# Substitutions in a Nanobody Against a DUF3224 Family Protein

Our target is a DUF3224 family protein from Burkholderiales, and our binder is a nanobody of 112 residues. No laboratory binding data enter this document: structures and outcomes alike are computed.

Target sequence: MLAFGTVKLKGMDEKFDQNTGLTRSLVNHRYNGDIDAEARFECLTYAPCANTASFVGLEYLSGRIGGRTGGFILQHVGSIKAGRYESTLNVLSGSGTGDLAGIRGHGCTTWDGGAEQSSQVLLEYTFE

Starting design: EVQLVESGGGLVQAGGSLRLSCVASGITISGYAMAWYRQPPGNERDWVATIGASSTDYADSVKGRFTVSRDNAKNTLYLQMNSLEPEDTATYYCWDSRFLIWGQGTLVTVSS

Predicted starting complex, target first:
């Protein structure tokens, strides 16, 4: 099954650790499209210079995918380079709740720095 | 296009105060993480303060003397700097976490 959507950044808090150069972020996302959900993304980011960062994190989504309602967790591994945002997504096995129990999948997000502060998301998913 | 423009720098005597401004255009700053950094002459850029949706954080060297804030209606980030010391001499930059961008900087010189 294939889901397309957009992800909009709705709010953000950060704590910078000056000893390590790492930033811990708490980000609120809104998914629209085939994924219709509120999400909370917790990530760790390393940004050595302007326009360049690497990040990893876990995102809890609550809402609907493909007409099924529930929650699940997406793992992100991603980067920002020259204004281009990309992440690889994996659904954490066992994280599905409600009608999303047994969800598995993988996908990506991308954003090319357009005027809209939203990313494109593609998720290929199945149920066990 | 997203731009950040700092202003308010200048020459001040030790013990004095300045307020720096960073006007954002092309983006809304309310609810997002933004920061102030500074680069002392001949040195690396150092983190100063961060403001997020619900929190603020400060480098140990400026705690109690500097306050970060913002005016959402004016889309402007502020840094209030009190009890300035010669070690605070630097070019000050604002930074946006979403776009990983800097402003052009504003110079603060603190004389003894």
């Amino acid at each position: 099954m294939l889901a397309f959507g957009t992800v909009k950044l709705k709010g953000m808090d950060e704590k910078f650790d000056q000893n390590t150069g790492l930033t811990r972020s708490l980000v609120n996302h809104r998914y629209n499209g085939d994924i219709d959900a509120e999400a909370r993304f917790e990530c760790l980011t390393y940004a050595p210079c302007a326009n360049t960062a690497s990040f990893v994190g876990l995102e809890y989504l609550s809402g609907r995918i493909g007409g099924r309602t529930g929650g699940f967790i997406l793992q992100h591994v991603g980067s920002i380079k020259a204004g281009r945002y990309e992440s690889t997504l994996n659904v954490l096995s066992g994280s599905g709740t409600g009608d999303l129990a047994g969800i598995r999948g993988h996908g990506c997000t991308t954003w090319d720095g357009g005027a809209e502060q939203s990313s494109q998301v593609l998720l290929e998913y199945t149920f066990e | 296009e997203v731009q950040l423009v700092e202003s308010g720098g200048g020459l001040v005597q030790a013990g004095g105060s300045l307020r720096l401004s960073c006007v954002a255009s092309g983006i809304t700053i309310s609810g997002y993480a933004m920061a102030w950094y500074r680069q002392p002459p001949g040195n690396e850029r150092d983190w100063v303060a961060t403001i997020g949706a619900s929190s603020t954080d400060y480098a140990d060297s400026v705690k109690g003397r500097f306050t970060v804030s913002r005016d959402n209606a004016k889309n402007t980030l502020y840094l209030q700097m009190n009890s300035l010391e010669p070690e605070d001499t630097a070019t000050y930059y604002c930074w946006d976490s979403r776009f990983l961008i800097w402003g052009q900087g504003t110079l603060v010189t603190v004389s003894s």

Residues are numbered sequentially along each chain, not by an antibody scheme.

How does the starting design sit? CDR1 and CDR2 lie along the target's L9 to K15 stretch. There the binder's G31 and A53 pair backbone to backbone with M12, S54 and S55 hydrogen-bond to D13, and D57 forms a salt bridge with K15. In CDR3, S97 reaches E14, F99 packs against W111 and Q117, and L100 settles among N51, T52, A53 and I80. Each design below changes the working design, meaning the best so far.

## S97F and F99Y

Relative to the working design, would S97F together with F99Y, both in CDR3, be expected to raise or lower binding to the target?

Result: Lower it, most likely, and by a large margin. S97 had touched the target's M12 and hydrogen-bonded to E14, while F99 packed on W111 and Q117. With both changed, the model finds no dependable placement. Perhaps bulky, nonpolar phenylalanine suits the spot beside charged E14 poorly, but the pair cannot be separated. The starting design stays.

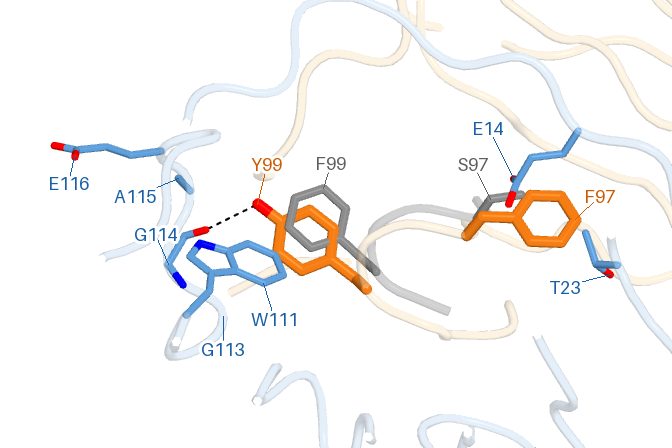
S97F and F99Y near the target's E14, W111 and G114, with the old side chains gray, the new ones orange and the target's residues blue. Here and below, any dashes link polar atoms that lie close in one sampled model; a bond that most other predictions lack is treated as absent in the text.

## A53L and S97N

How does A53L in CDR2, paired with S97N in CDR3, look for binding?

Result: Poor; predicted binding deteriorates. L53 keeps the backbone hydrogen bonds to the target's M12 and D13. N97 keeps its hydrogen bond to E14 and now packs on it, but gives up M12. The binder's T50 also gains contact with E14. These contacts don't account for the loss, and neither substitution is carried forward.

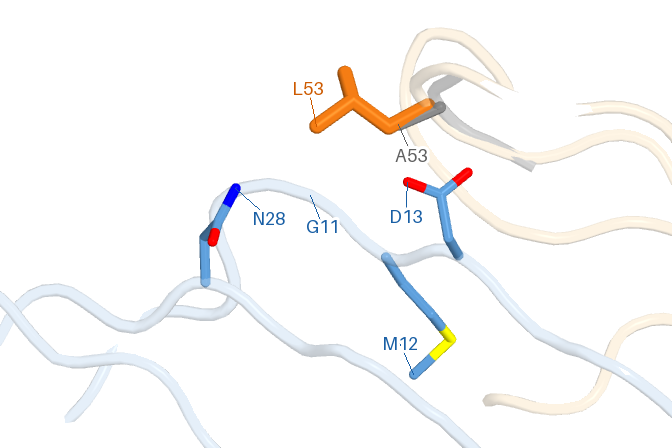
A53L beside the target's G11, M12, D13 and N28.

## F99T

Can you help me understand the effect of F99T, a lone CDR3 substitution, on how well the binder recognises the target?

Result: Predicted recognition looks essentially the same. T99 still packs on the target's W111 but loses Q117, which the binder's Y32 now touches instead. Y32 gives up its hydrogen bond to the L9 backbone, L100 loses its backbone pairing with N51, and A53 gains contact with G11. Perhaps the smaller side chain's losses are offset elsewhere. The working design keeps F99.

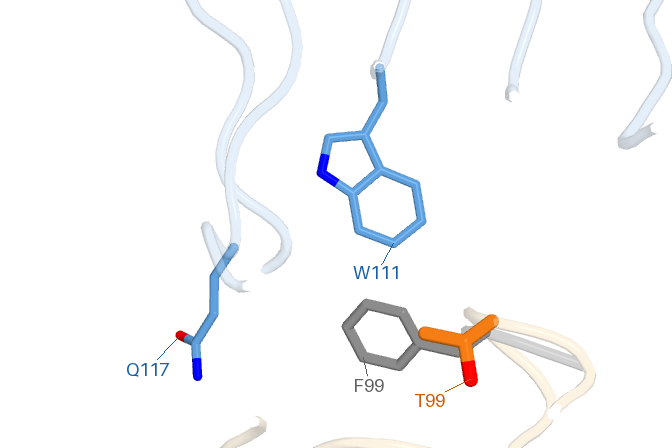
F99T beside the target's W111 and Q117.

## D57N and S97G

Might D57N in CDR2, with S97G in CDR3, make this a weaker binder of the target?

Result: Yes, a much weaker binder, by prediction. D57 had held the target's K15 in a salt bridge, and S97 had hydrogen-bonded to E14. The altered binder has no trustworthy pose. Asparagine has no charge to offer K15, and glycine has no side chain to offer E14, so both may contribute. Both substitutions are dropped.

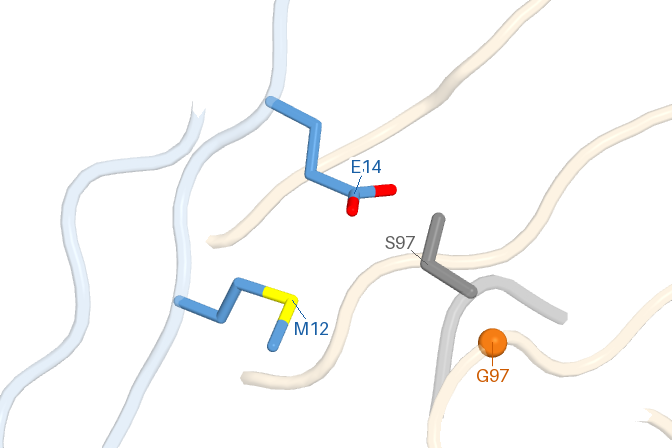
S97G beside the target's M12 and E14.

## S97N and L100H

Would S97N and L100H, both in CDR3, be expected to raise or lower binding?

Result: Lower it, most likely, and severely. L100 had packed on the target's N51, T52, A53 and I80, and S97 on M12 and E14. Now the model cannot settle the complex. A likely contributor is histidine's polarity, a poor match for a pocket that includes A53 and I80. The working design is unchanged.

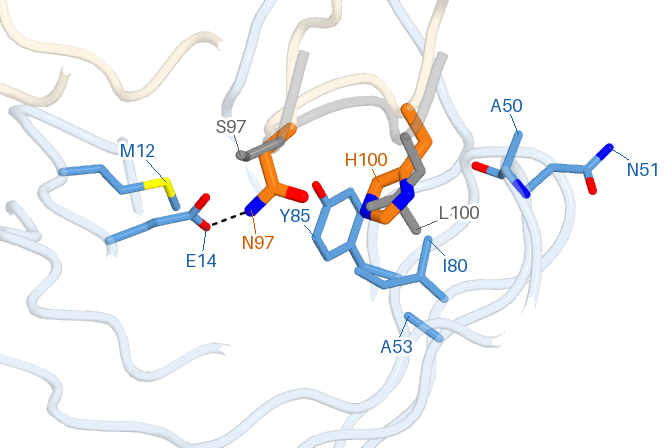
S97N and L100H among target residues including M12, E14, A53 and I80.

## G31I

How does G31I, alone in CDR1, look for binding?

Result: Unremarkable, with predicted binding unchanged. I31 keeps the backbone pairing with the target's M12 and adds packing on L9 and K10. Meanwhile the binder's Y32 loses its hydrogen bond to the L9 backbone, and L100 loses its backbone pairing with N51. Gains and losses may roughly cancel. G31 stays.

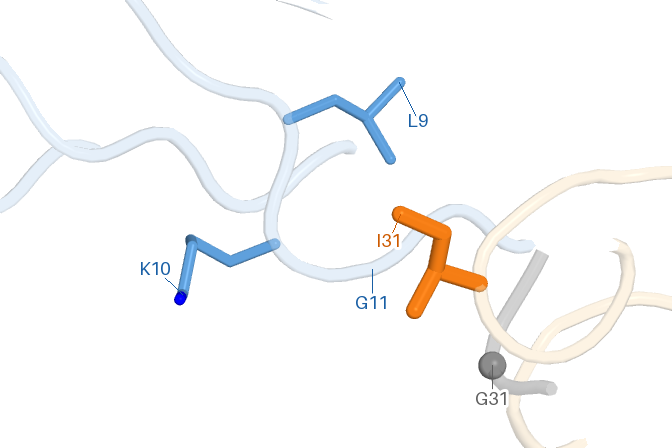
G31I beside the target's L9, K10 and G11.

## T50S and F99S

What do T50S in CDR2 and F99S in CDR3 do to the binder's recognition of the target?

Result: Recognition suffers badly in the prediction. T50 had only grazed the target's E14, whereas F99 packed on W111 and Q117. No reliable pose survives. The old contacts don't settle why: threonine at 99 is also small, yet left the prediction unchanged, and the two substitutions here were never tested apart. Neither is kept.

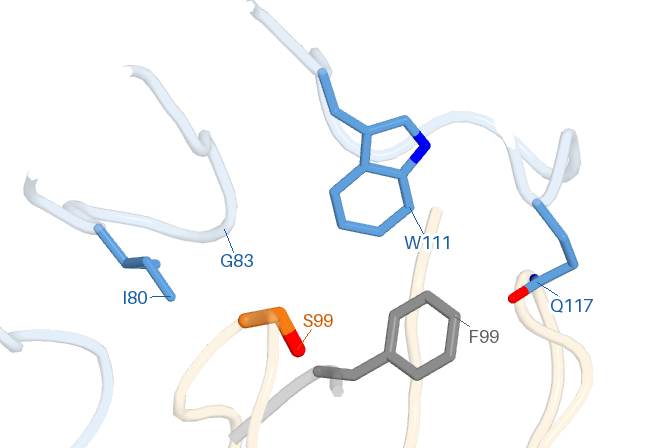
F99S near the target's I80, G83, W111 and Q117.

## G31L and A53S

Do G31L in CDR1 and A53S in CDR2 make this a weaker binder?

Result: Not weaker; stronger, in fact, by prediction. L31 packs on the target's L9 and K10, though its backbone pairing with M12 is absent here. S53 keeps the backbone bonds to M12 and D13, and its side chain adds a hydrogen bond to the M12 backbone. That new hydroxyl may help, but the credit belongs to the pair. Two contacts vanish: Y32 with the L9 backbone, and L100 with the N51 backbone. The working design now carries L31 and S53.

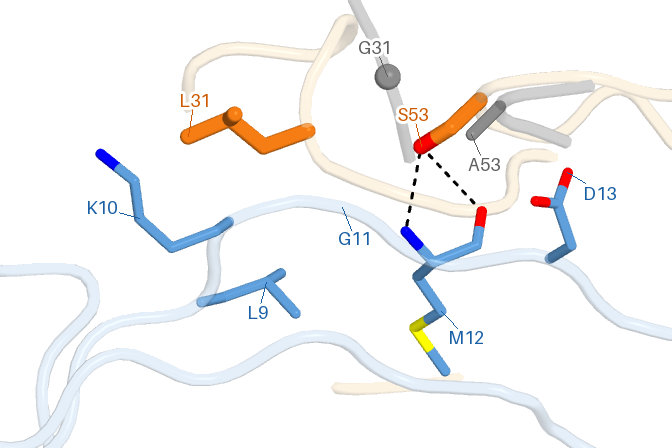
G31L and A53S along the target's L9, K10, G11, M12 and D13.

## S53Y and F99Y

Would S53Y in CDR2 and F99Y in CDR3 be expected to raise or lower binding?

Result: Neither; they would likely leave it unchanged. Y53 packs on the target's G11 and M12 but gives up the serine side chain's hydrogen bond to M12. Y99 keeps W111 and adds G113 and a hydrogen bond to the G114 backbone. The binder's R98 gains W111, while L31 loses L9. New contacts may be paying for lost ones. S53 and F99 remain.

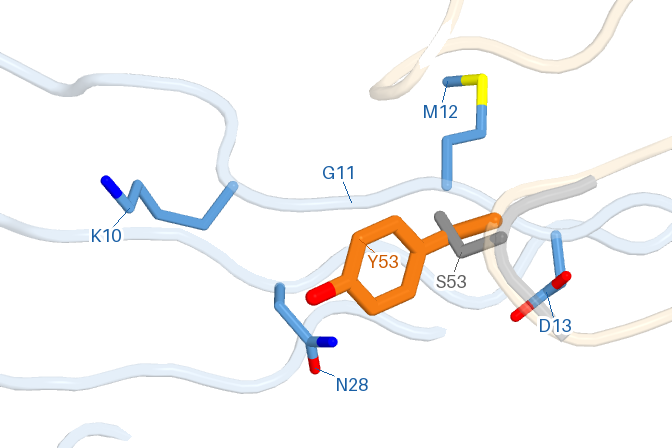
S53Y near the target's K10, G11, M12, D13 and N28.

## L31F and L100D

How do L31F in CDR1 and L100D in CDR3 look for binding?

Result: Very poor; predicted binding deteriorates sharply. L31 had packed on the target's L9 and K10, and L100 on N51, T52, A53 and I80. The confident pose is gone. Aspartate would bring a negative charge to L100's largely nonpolar surroundings, a plausible cause, though L31F is not cleared. Both leucines stay.

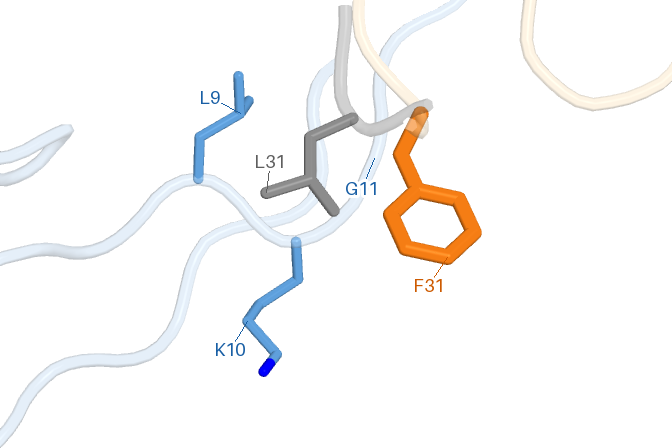
L31F laid onto the earlier design's pose, beside the target's L9, K10 and G11.

## A33E

What does A33E, a single CDR1 substitution, do to recognition of the target?

Result: Recognition suffers greatly in the prediction. A33 had nestled against the target's M12 and E14. With glutamate there, the model has no firm idea where the binder sits. Here the substitution stands alone, so the effect is its own: probably a second negative charge is unwelcome next to E14. A33 is retained.

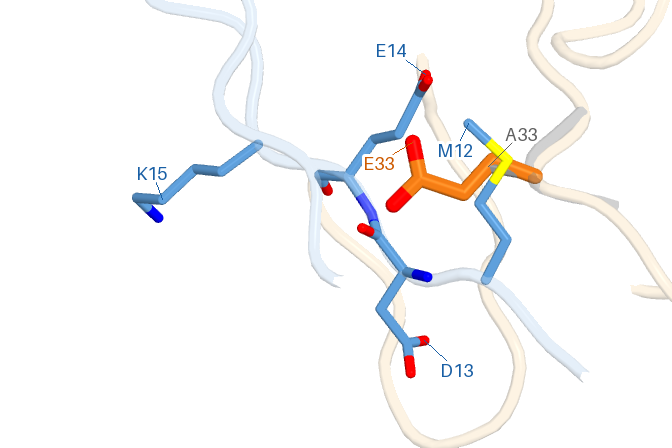
A33E laid onto the earlier design's pose, near the target's M12, D13, E14 and K15.

## F99T, now beside L31 and S53

Does F99T make the current working design a weaker binder?

Result: Not weaker; stronger, by prediction. Both F99 and T99 pack on the target's W111, so the listed contacts do not explain the gain. Nor did the same substitution help in the starting design, which suggests that its value depends on the surroundings. T99 joins L31 and S53 in the working design.

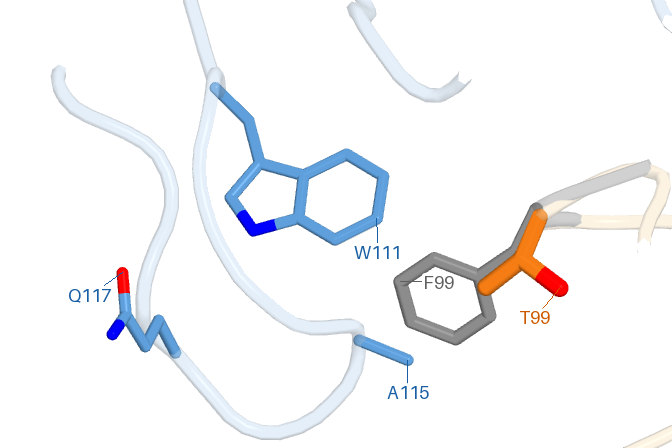
F99T beside the target's W111, A115 and Q117.

## S54G and L100D

Would S54G in CDR2 and L100D in CDR3 be expected to raise or lower binding?

Result: Lower it, most likely, and drastically. S54 had hydrogen-bonded to the target's D13 through both backbone and side chain, and L100 had filled its place by A53 and I80. Neither contact can be trusted now. Glycine removes a hydroxyl and aspartate adds a charge; either could be responsible. Both are discarded.

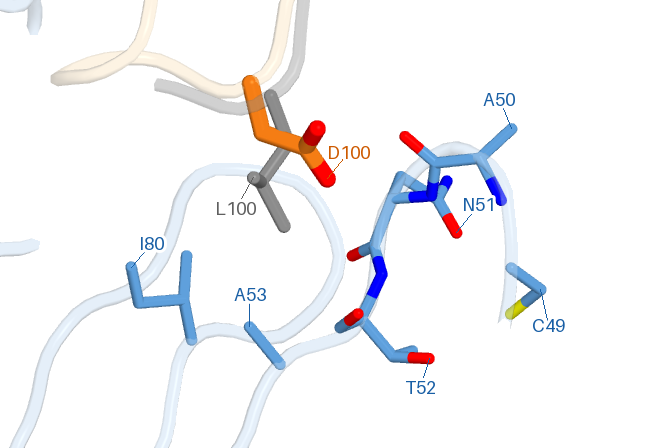
L100D laid onto the earlier design's pose, among the target's C49, A50, N51, T52, A53 and I80.

## L31Y and S97N

How do L31Y in CDR1 and S97N in CDR3 look for binding?

Result: Poor; predicted binding deteriorates. Yet Y31 keeps L9, K10 and the backbone pairing with M12, and adds the target's Q117. N97 keeps its hydrogen bond to E14 and packs on it too. More contacts, then, but a worse outcome, and the contacts do not say why. L31 and S97 stay.

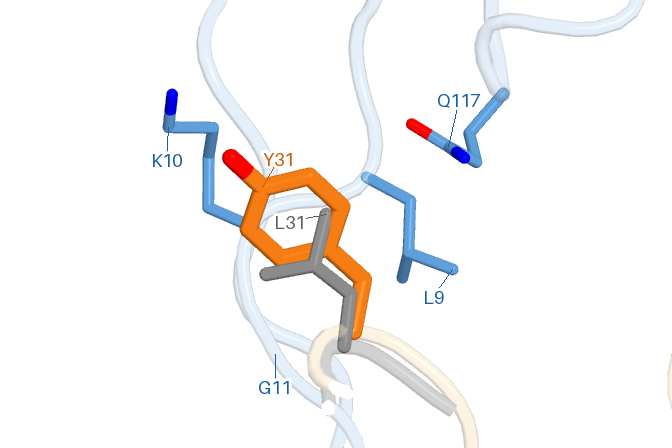
L31Y near the target's L9, K10, G11 and Q117.

## A33G and S53T

What do A33G in CDR1 and S53T in CDR2 do to recognition?

Result: Recognition suffers, the model predicts. T53 keeps all of S53's hydrogen bonds to the target's M12 and D13. G33, however, merely grazes M12 and E14, probably because it lacks alanine's methyl group. L31 also loses its backbone pairing with M12, and W102 its hydrogen bond to the A50 backbone. The working design keeps A33 and S53.

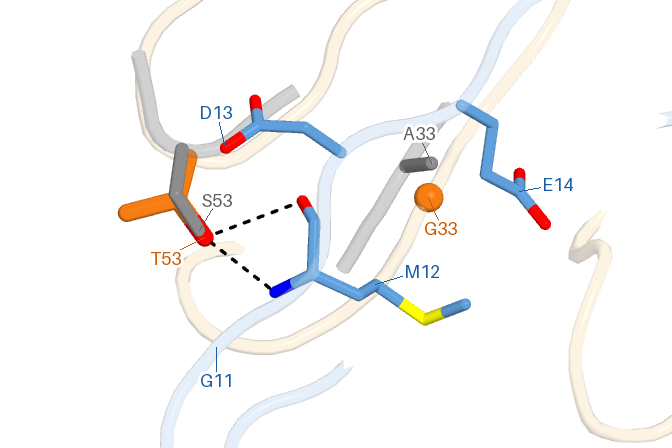
A33G and S53T beside the target's G11, M12, D13 and E14.

## G26S and L100F

Do G26S in CDR1 and L100F in CDR3 make a weaker binder?

Result: Yes, a weaker binder, by prediction. Position 26 has only marginal target contact either way. F100 still packs on A53 and I80, but trades N51 and T52 for T45 and A47. Perhaps the larger ring fits this pocket less well than leucine. Neither substitution is adopted.

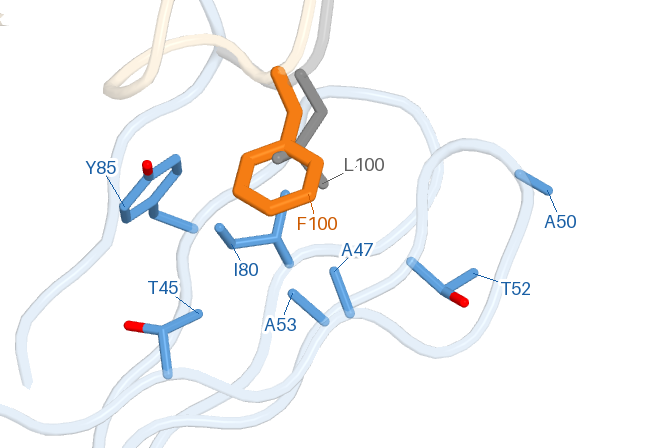
L100F among target residues including T45, A47, A53 and I80.

## W95M and T99Y

Would W95M and T99Y, both in CDR3, be expected to raise or lower binding?

Result: Raise it, most likely. Y99 keeps the target's W111 and adds Y85, plausibly because its aromatic ring offers more surface than threonine. W95 had only skimmed A50, and M95 has no steady contact. The binder's R98 moves from L9 to M12 and H29, and L31 loses L9. The pair shares the credit, and both substitutions are carried forward.

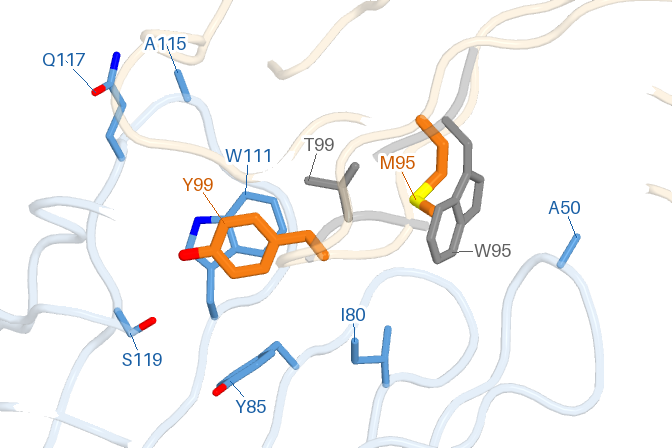
W95M and T99Y near target residues including A50, Y85, W111 and Q117.

## The design that stands at the end

The overall best is this last one, carrying G31L, A53S, W95M and F99Y relative to the start. It is predicted to bind far better than the starting design, with a confident pose.

Final design: EVQLVESGGGLVQAGGSLRLSCVASGITISLYAMAWYRQPPGNERDWVATIGSSSTDYADSVKGRFTVSRDNAKNTLYLQMNSLEPEDTATYYCMDSRYLIWGQGTLVTVSS

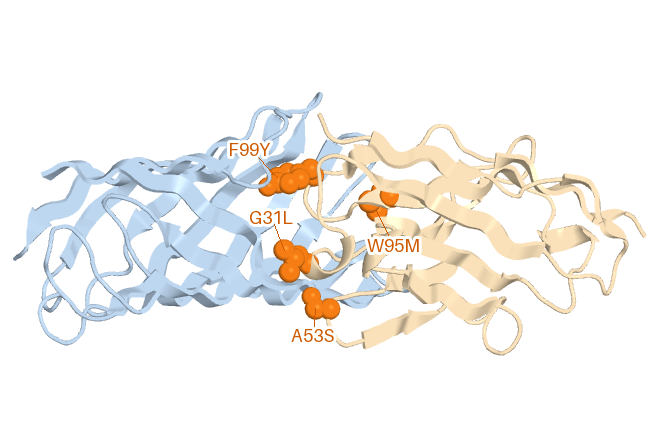
The whole final complex, with the target pale blue, the binder pale orange and the side chains that differ from the start shown as orange spheres.

## What this target wants from a binder

The predictions favor a CDR2 that holds the target's M12 to K15 stretch: small, hydroxyl-bearing serine at 53, 54 and 55, and a negative charge at 57 for K15. Larger residues at 53 brought no predicted gain, though always in pairs. In CDR1, keep alanine at 33; glutamate alone was ruinous in the model. Leucine at 31 did well with S53, while isoleucine alone was neutral.

In CDR3, keep serine at 97 for E14, since every replacement came in a losing pair. Keep leucine at 100: the charged or polar replacements came in pairs that failed badly, and phenylalanine's pair also lost. Position 99 should pack on W111, but its best residue depends on context: tyrosine succeeded beside M95, not in earlier pairings, and threonine helped only once L31 and S53 were present. Above all, avoid adding negative charge beside E14 and, less certainly, in leucine 100's pocket.